# Nanobody variants against Pontibacillus FliT

The target was the flagellar protein FliT from Pontibacillus: MSQVQKLHEVTSQLYELIQEEPKTEDREEIIEKVNDLLDKREVLLQDIQGPYSEEEKQLGKEIVHMDQYVQERTNALMKQVKMDIARTKKQKSSNQKYTNPYQNVSNYDGMFMDQKK

The starting nanobody, numbered sequentially like the target, was: QVQLVESGGGLVQAGGSLRLSCAASGSTSNIFLMGWYRQAPGKQREVVATSTRGGSTKYADSVKGRFTISRDNDKNTVDLQMNNLKPEDTADYYCRAGLLTEEGLQPSYWGQGTQVTVSS

Folding the sequences together gives this model.
Amino acid sequence: MSQVQKLHEVTSQLYELIQEEPKTEDREEIIEKVNDLLDKREVLLQDIQGPYSEEEKQLGKEIVHMDQYVQERTNALMKQVKMDIARTKKQKSSNQKYTNPYQNVSNYDGMFMDQKK
Amino acid sequence: QVQLVESGGGLVQAGGSLRLSCAASGSTSNIFLMGWYRQAPGKQREVVATSTRGGSTKYADSVKGRFTISRDNDKNTVDLQMNNLKPEDTADYYCRAGLLTEEGLQPSYWGQGTQVTVSS
């Protein structure tokens, strides 16, 4: 399987993972899986280079289209997490169980995420 | 379209240091990877170090611990700090930018290269 095919597979898994709105009890598990998939994408991107076959070019288009949806859904999840953190902070300042898994992906721009925020 | 301009090459004695710089201009928002590659006479071009826009880095085994890649996404530059240089590091060094757009994966852009010569 080429590196582009692997990238497409990981992006497809991410796309499928975020199709459904997570239940509150599942949120932490979903967030962890999202972070794992994003980390896998970073590793795969290191090895993406041409020349590309026609299949790889088509897979690239599909990756970009899925990634646009992923960006929208992860931004929505981020907003929900920020609201939950703000609500918990008002009620109990000592509870630090929640971490913001999207701290490194705020304003996520598909495959071209900007780390200088 | 993306243009890449390398600088910083030259002649240095073994054990010395050089810093290479590559500046990207043009349609840079779609660059997912920038990196340094090298080609010694009679050899194939090989990867030296790469950095994703997300900050992940990778190095060839032969340069780990001696070379450091750094990327500035605001300036669209990628630098390669080369320390403890060896004669085996003598090569033409090329900057690469990988692009993925709404039109899919694009051919990589390459700089014209900068020569590094390490004398014994």

All structures and binding outcomes described here were predicted by computation, and none was measured.

## 1. G104E in CDR3

The first variant carried G104E, replacing a binder glycine that only grazed the target's Lys57, Gly60 and Lys61. Predicted binding was greatly diminished, and the starting design remained the baseline.

The variant could not be placed on the target with confidence. Although the nearby lysines might seem to invite an acid, there may have been no room for a side chain, or the loop may have needed glycine's backbone freedom.

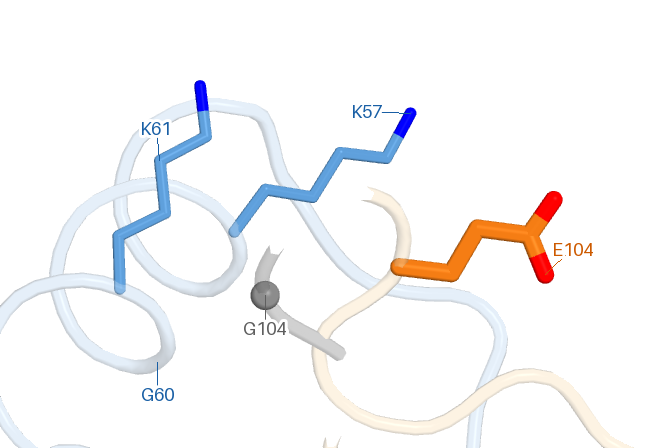
G104E laid onto the baseline pose near target Lys57, Gly60 and Lys61, with the old residue gray, the new one orange and target residues blue. Here and below, any dashes link polar atoms that lie close in one sampled model; some don't hold up in repeat predictions, and the text doesn't count them.

## 2. R53E in CDR2

R53E reversed the charge of the binder's Arg53, which had no consistent contact with the target. Predicted binding went down sharply, and the mutation was dropped.

No reliable complex emerged, and the contacts did not explain the loss. A longer-range electrostatic effect on this acid-rich target was one possibility.

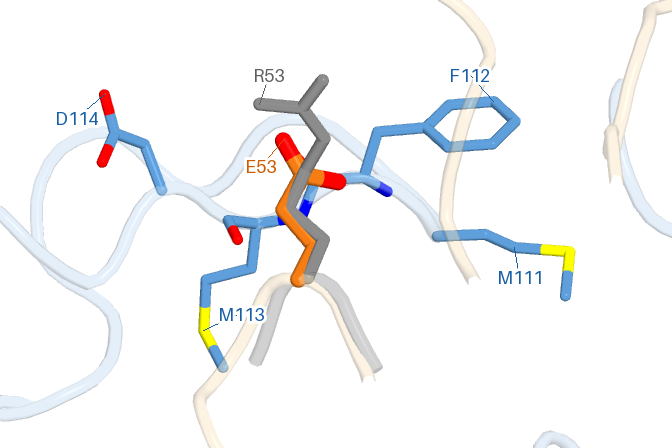
R53E laid onto the baseline pose, with target Met111, Phe112, Met113 and Asp114.

## 3. L33R in CDR1

The binder's Leu33 rested against the target's Gln46. Compared with the baseline, L33R produced much looser predicted binding and was not kept.

The variant's position on the target was uncertain. Arginine is longer than leucine and costly to bury, so it probably suited this close contact with a target helix poorly.

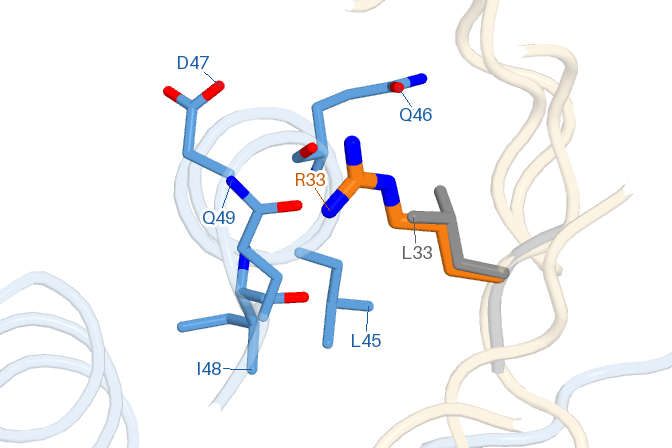
L33R laid onto the baseline pose, with target Leu45 through Gln49.

## 4. T50Y in CDR2

T50Y replaced the binder's Thr50, which hydrogen-bonded to the target's Gln46. The change seemed to hurt modelled binding badly, so threonine stayed.

No dependable binding arrangement was found. Tyrosine also has a hydroxyl, but holds it at the far end of a large ring, which probably both broke the hydrogen bond and crowded Gln46.

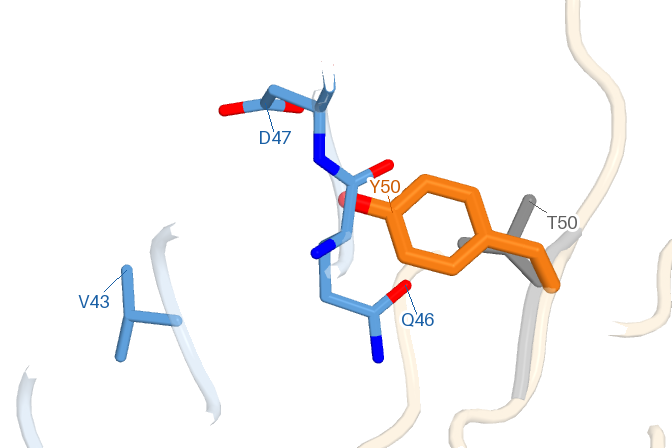
T50Y laid onto the baseline pose, with target Val43, Gln46 and Asp47.

## 5. T57S in CDR2

T57S removed a methyl group from the binder's Thr57, which had only marginal contact with the target's Gln46. In the prediction, the mutant looked like a step backward, and it was set aside.

Its placement on the target was unreliable, which so faint a contact could hardly explain. Threonine favors β-strand structure more than serine does, and may have steadied the neighboring binder residues Ser56 and Lys58.

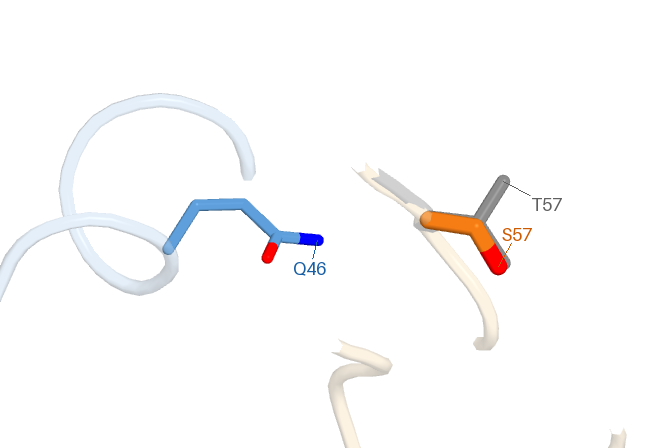
T57S laid onto the baseline pose, with target Gln46.

## 6. K58N in CDR2

The binder's Lys58 lay along the target's Gln46 and formed a salt bridge with its Asp47. K58N appeared to impair predicted binding severely, leaving the baseline unchanged.

The modelling did not settle on a trustworthy complex. Asparagine is short and neutral, so it likely lost both the reach across Gln46 and the charge pairing with Asp47.

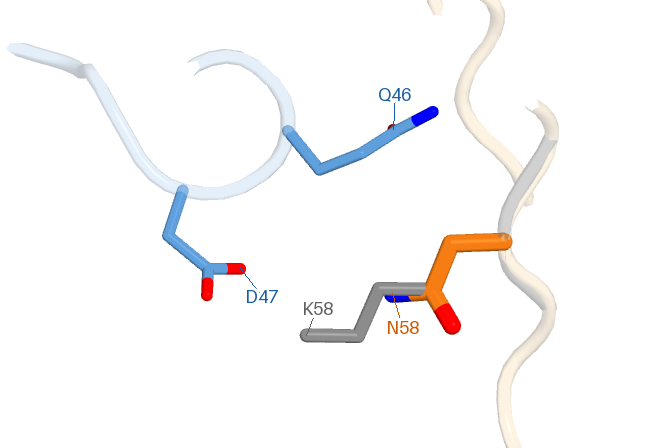
K58N laid onto the baseline pose, with target Gln46 and Asp47.

## 7. L33F in CDR1

L33F put an aromatic ring where the binder's Leu33 met the target's Gln46. Computed binding was strongly diminished, and leucine was retained.

Again, no convincing complex formed in the model. Since a charged and a hydrophobic replacement had both fared badly, and both were larger than leucine, limited space was the simplest inference.

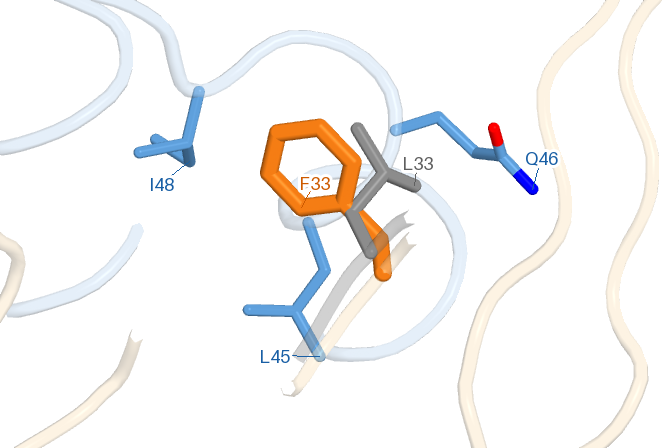
L33F laid onto the baseline pose, with target Leu45, Gln46 and Ile48.

## 8. L105Y in CDR3

L105Y altered the binder's Leu105, which sat against a largely nonpolar patch formed by the target's Val4, Tyr52 and Gly60. Predicted binding went down steeply, and the variant was discarded.

There was no well-defined complex to inspect. Tyrosine's hydroxyl may have reached too far into the patch, or been buried there without a hydrogen-bonding partner.

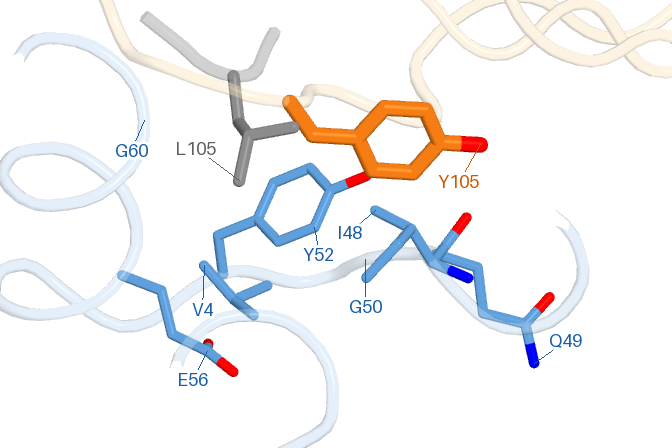
L105Y laid onto the baseline pose, with target residues including Val4, Ile48, Tyr52 and Gly60.

## 9. L105F in CDR3

L105F replaced the same binder leucine, in contact with the target's Val4, Tyr52 and Gly60. It produced much tighter predicted binding than the baseline and became the new baseline.

Phe105 kept those contacts and also reached the target's Ile48. The ring probably filled the hydrophobic pocket more completely, with Gly60 leaving room for it against the target helix. The contrast with tyrosine pointed to the hydroxyl as that variant's problem.

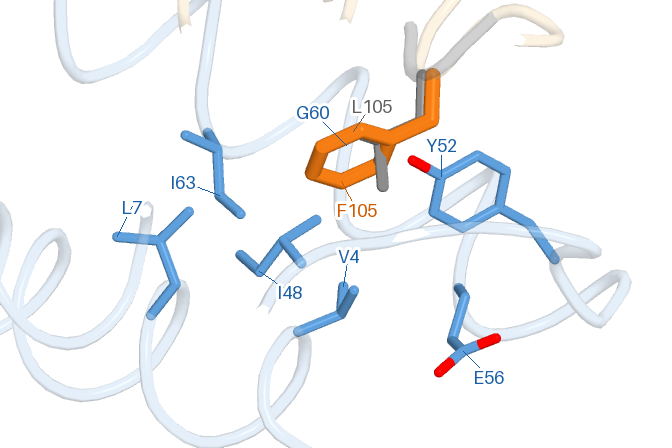
L105F with target residues including Val4, Ile48, Tyr52 and Gly60.

## 10. G54R in CDR2

On the L105F baseline, G54R added a long, basic side chain where the binder's Gly54 just brushed the target's Glu42. The change seemed to help predicted binding, and it was carried forward.

Arg54 lay against the target's Leu38 and Glu42. Nearby, the binder's Thr52 traded its contact with target Gln46 for one with Leu45, and binder Ser56 lost a hydrogen bond to Gln46. The gain plausibly came from covering more of the helix and placing positive charge near an acid, although no salt bridge appeared in this model.

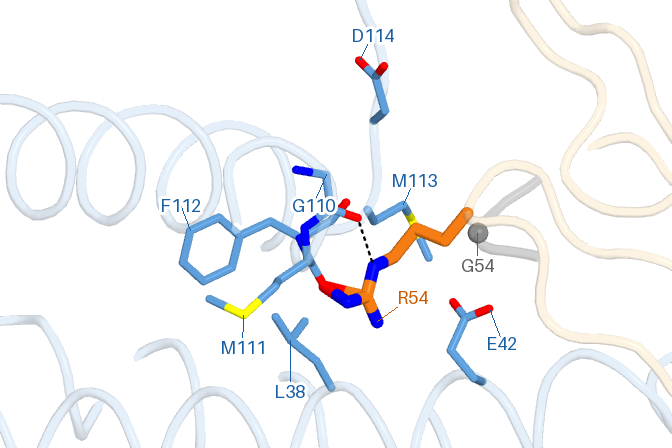
G54R with target Leu38, Glu42 and Gly110 through Asp114.

## 11. F105Y in CDR3

F105Y added a hydroxyl to the binder's Phe105, which nestled among the target's Val4, Ile48, Tyr52 and Gly60. The mutant looked like a large step backward in modelled binding, so phenylalanine stayed.

It could not be positioned reliably. Tyrosine had now fared poorly on two baselines, supporting the inference that this pocket accepted a ring but not a polar tip.

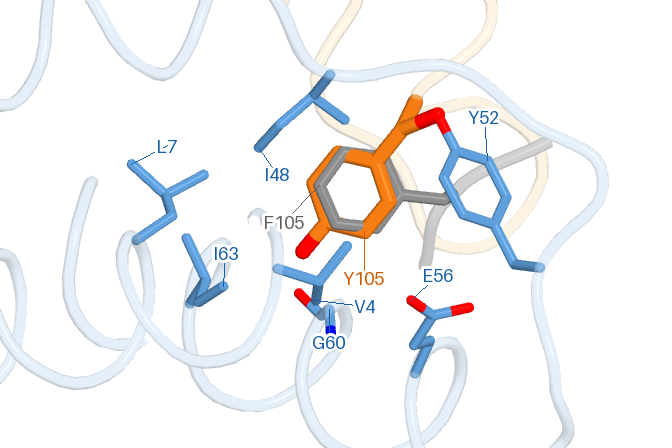
F105Y with target residues including Val4, Leu7, Ile48 and Tyr52.

## 12. F105E in CDR3

F105E substituted an acid for the binder ring that contacted the target's Val4, Ile48, Tyr52 and Gly60. It appeared to impair computed binding heavily and was rejected.

No credible complex was obtained. Glutamate presumably gave up the ring's hydrophobic contact while forcing a charge into nonpolar surroundings, with possible repulsion from the target's Glu56.

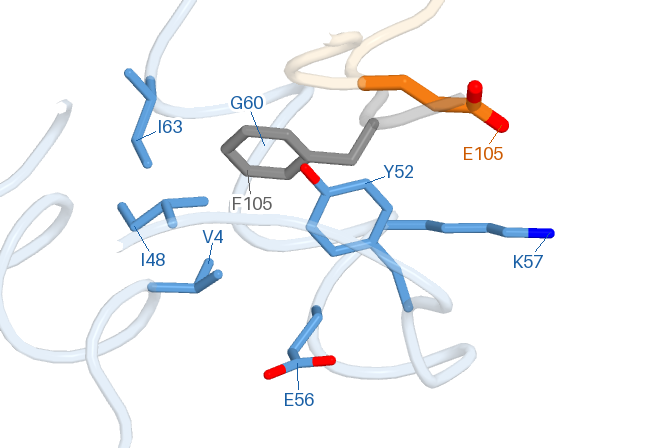
F105E with target residues including Val4, Ile48, Tyr52 and Glu56.

## 13. S108D in CDR3

The next variant carried S108D, at a binder serine with no lasting target contact. Predicted binding was enhanced, and the mutation joined L105F and G54R in the baseline.

Asp108 formed a hydrogen bond to the backbone of Gly50, in a target loop. A carboxylate is a good acceptor for an exposed backbone NH, and aspartate probably reached one that serine could not hold steadily.

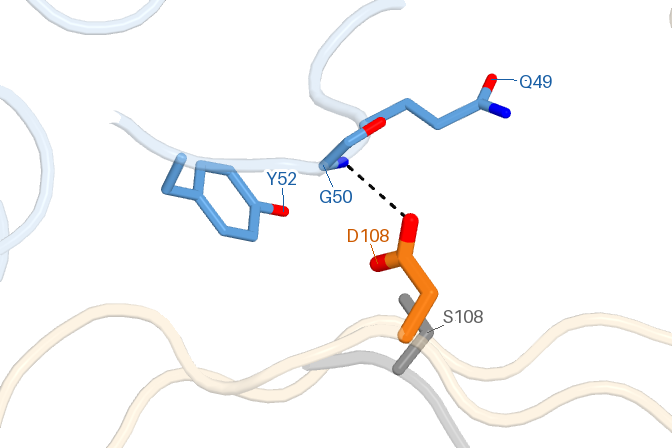
S108D with target Gln49, Gly50 and Tyr52.

## 14. S29D in CDR1

S29D changed the binder's Ser29, whose backbone was hydrogen-bonded to that of the target's Met113. Predicted binding stayed about where it was, and the mutation was not adopted.

Asp29 had no persistent target contact. Elsewhere, the binder's Arg54 gained a salt bridge with target Glu42 and a contact with Gly110. These changes may have offset one another, or the bond to the target's tail may have contributed little.

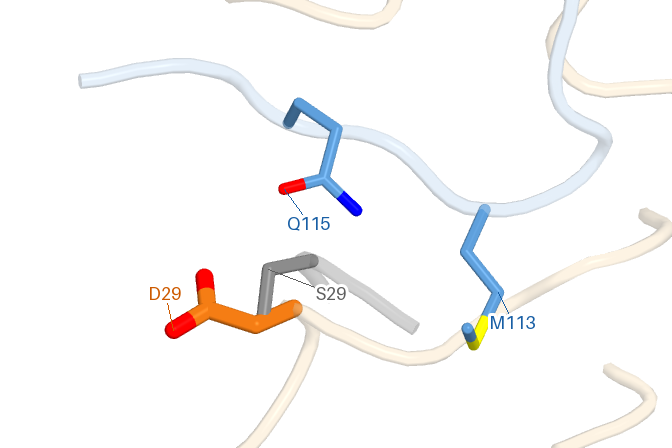
S29D with target Met113 and Gln115.

## 15. Q106E in CDR3

The binder's Gln106 only skimmed the target's Tyr52. Q106E produced roughly equivalent predicted binding, so the baseline kept glutamine.

Glu106 made the same faint contact. The side chain was probably exposed mostly to solvent, where exchanging an amide for a similarly sized acid mattered little.

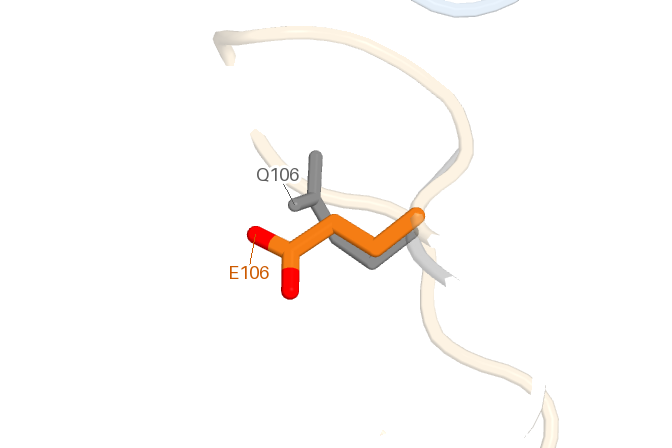
Close-up of Q106E, with no target residue near enough to be drawn.

## 16. R54K in CDR2

R54K exchanged one basic residue for another at the binder's Arg54, which in the current baseline lay against the target's Glu42. The change seemed to do little to predicted binding, and arginine was kept.

Lys54 preserved the Glu42 contact. This suggested that a long, positively charged side chain was sufficient, with no special need for arginine's guanidinium group.

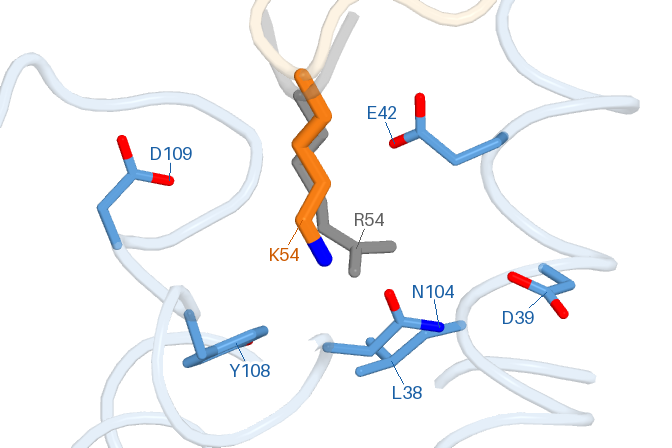
R54K with target residues including Leu38, Asp39 and Glu42.

## The final design and what the predictions favored

The best design combined G54R, L105F and S108D. Its interface was modelled with confidence, and its predicted binding was far better than that of the starting nanobody.

Its sequence was: QVQLVESGGGLVQAGGSLRLSCAASGSTSNIFLMGWYRQAPGKQREVVATSTRRGSTKYADSVKGRFTISRDNDKNTVDLQMNNLKPEDTADYYCRAGLLTEEGFQPDYWGQGTQVTVSS

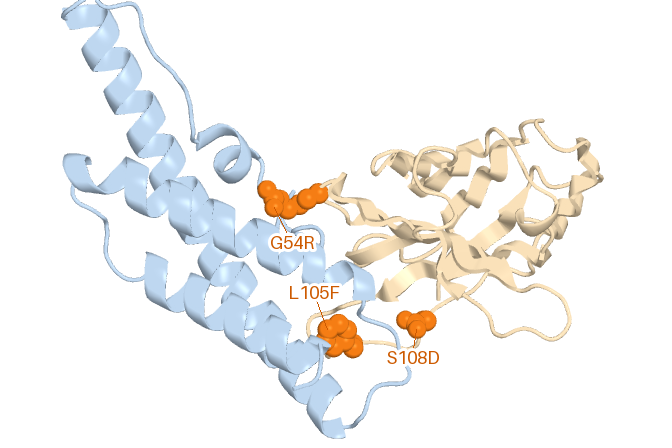
The final complex, with the target pale blue, the binder pale orange and side chains that differ from the start as orange spheres.

The predictions favored a nonpolar ring at binder position 105, filling the pocket formed by the target's Val4, Ile48, Tyr52 and Gly60. Phenylalanine there gave the only large gain, whereas tyrosine and glutamate were strongly disfavored. Around it, binder Leu100 covered target Gly60 and Val64, and Phe32 covered Leu45 and Ile48, though neither was varied.

Along the target helix from Glu42 to Asp47, the models favored compact side chains close in and long basic ones at either end. Binder Leu33 and Thr50 both met Gln46 and resisted the larger replacements tried, while Thr52 and Ser56 hydrogen-bonded to Glu42. Lys58 paired with Asp47, and either arginine or lysine served at position 54 beside Glu42.

The target's backbone offered further polar anchors, with Gly50 favoring aspartate at binder position 108 and Ile48 bonding to the untested Arg96. Acids were otherwise neutral at binder positions 29 and 106 and strongly disfavored at 53 and 104. The predictions therefore favored keeping Arg53, Thr57 and Gly104 despite their scant contacts, and avoiding extra bulk beside the target's Gln46 or polar groups in its hydrophobic pocket.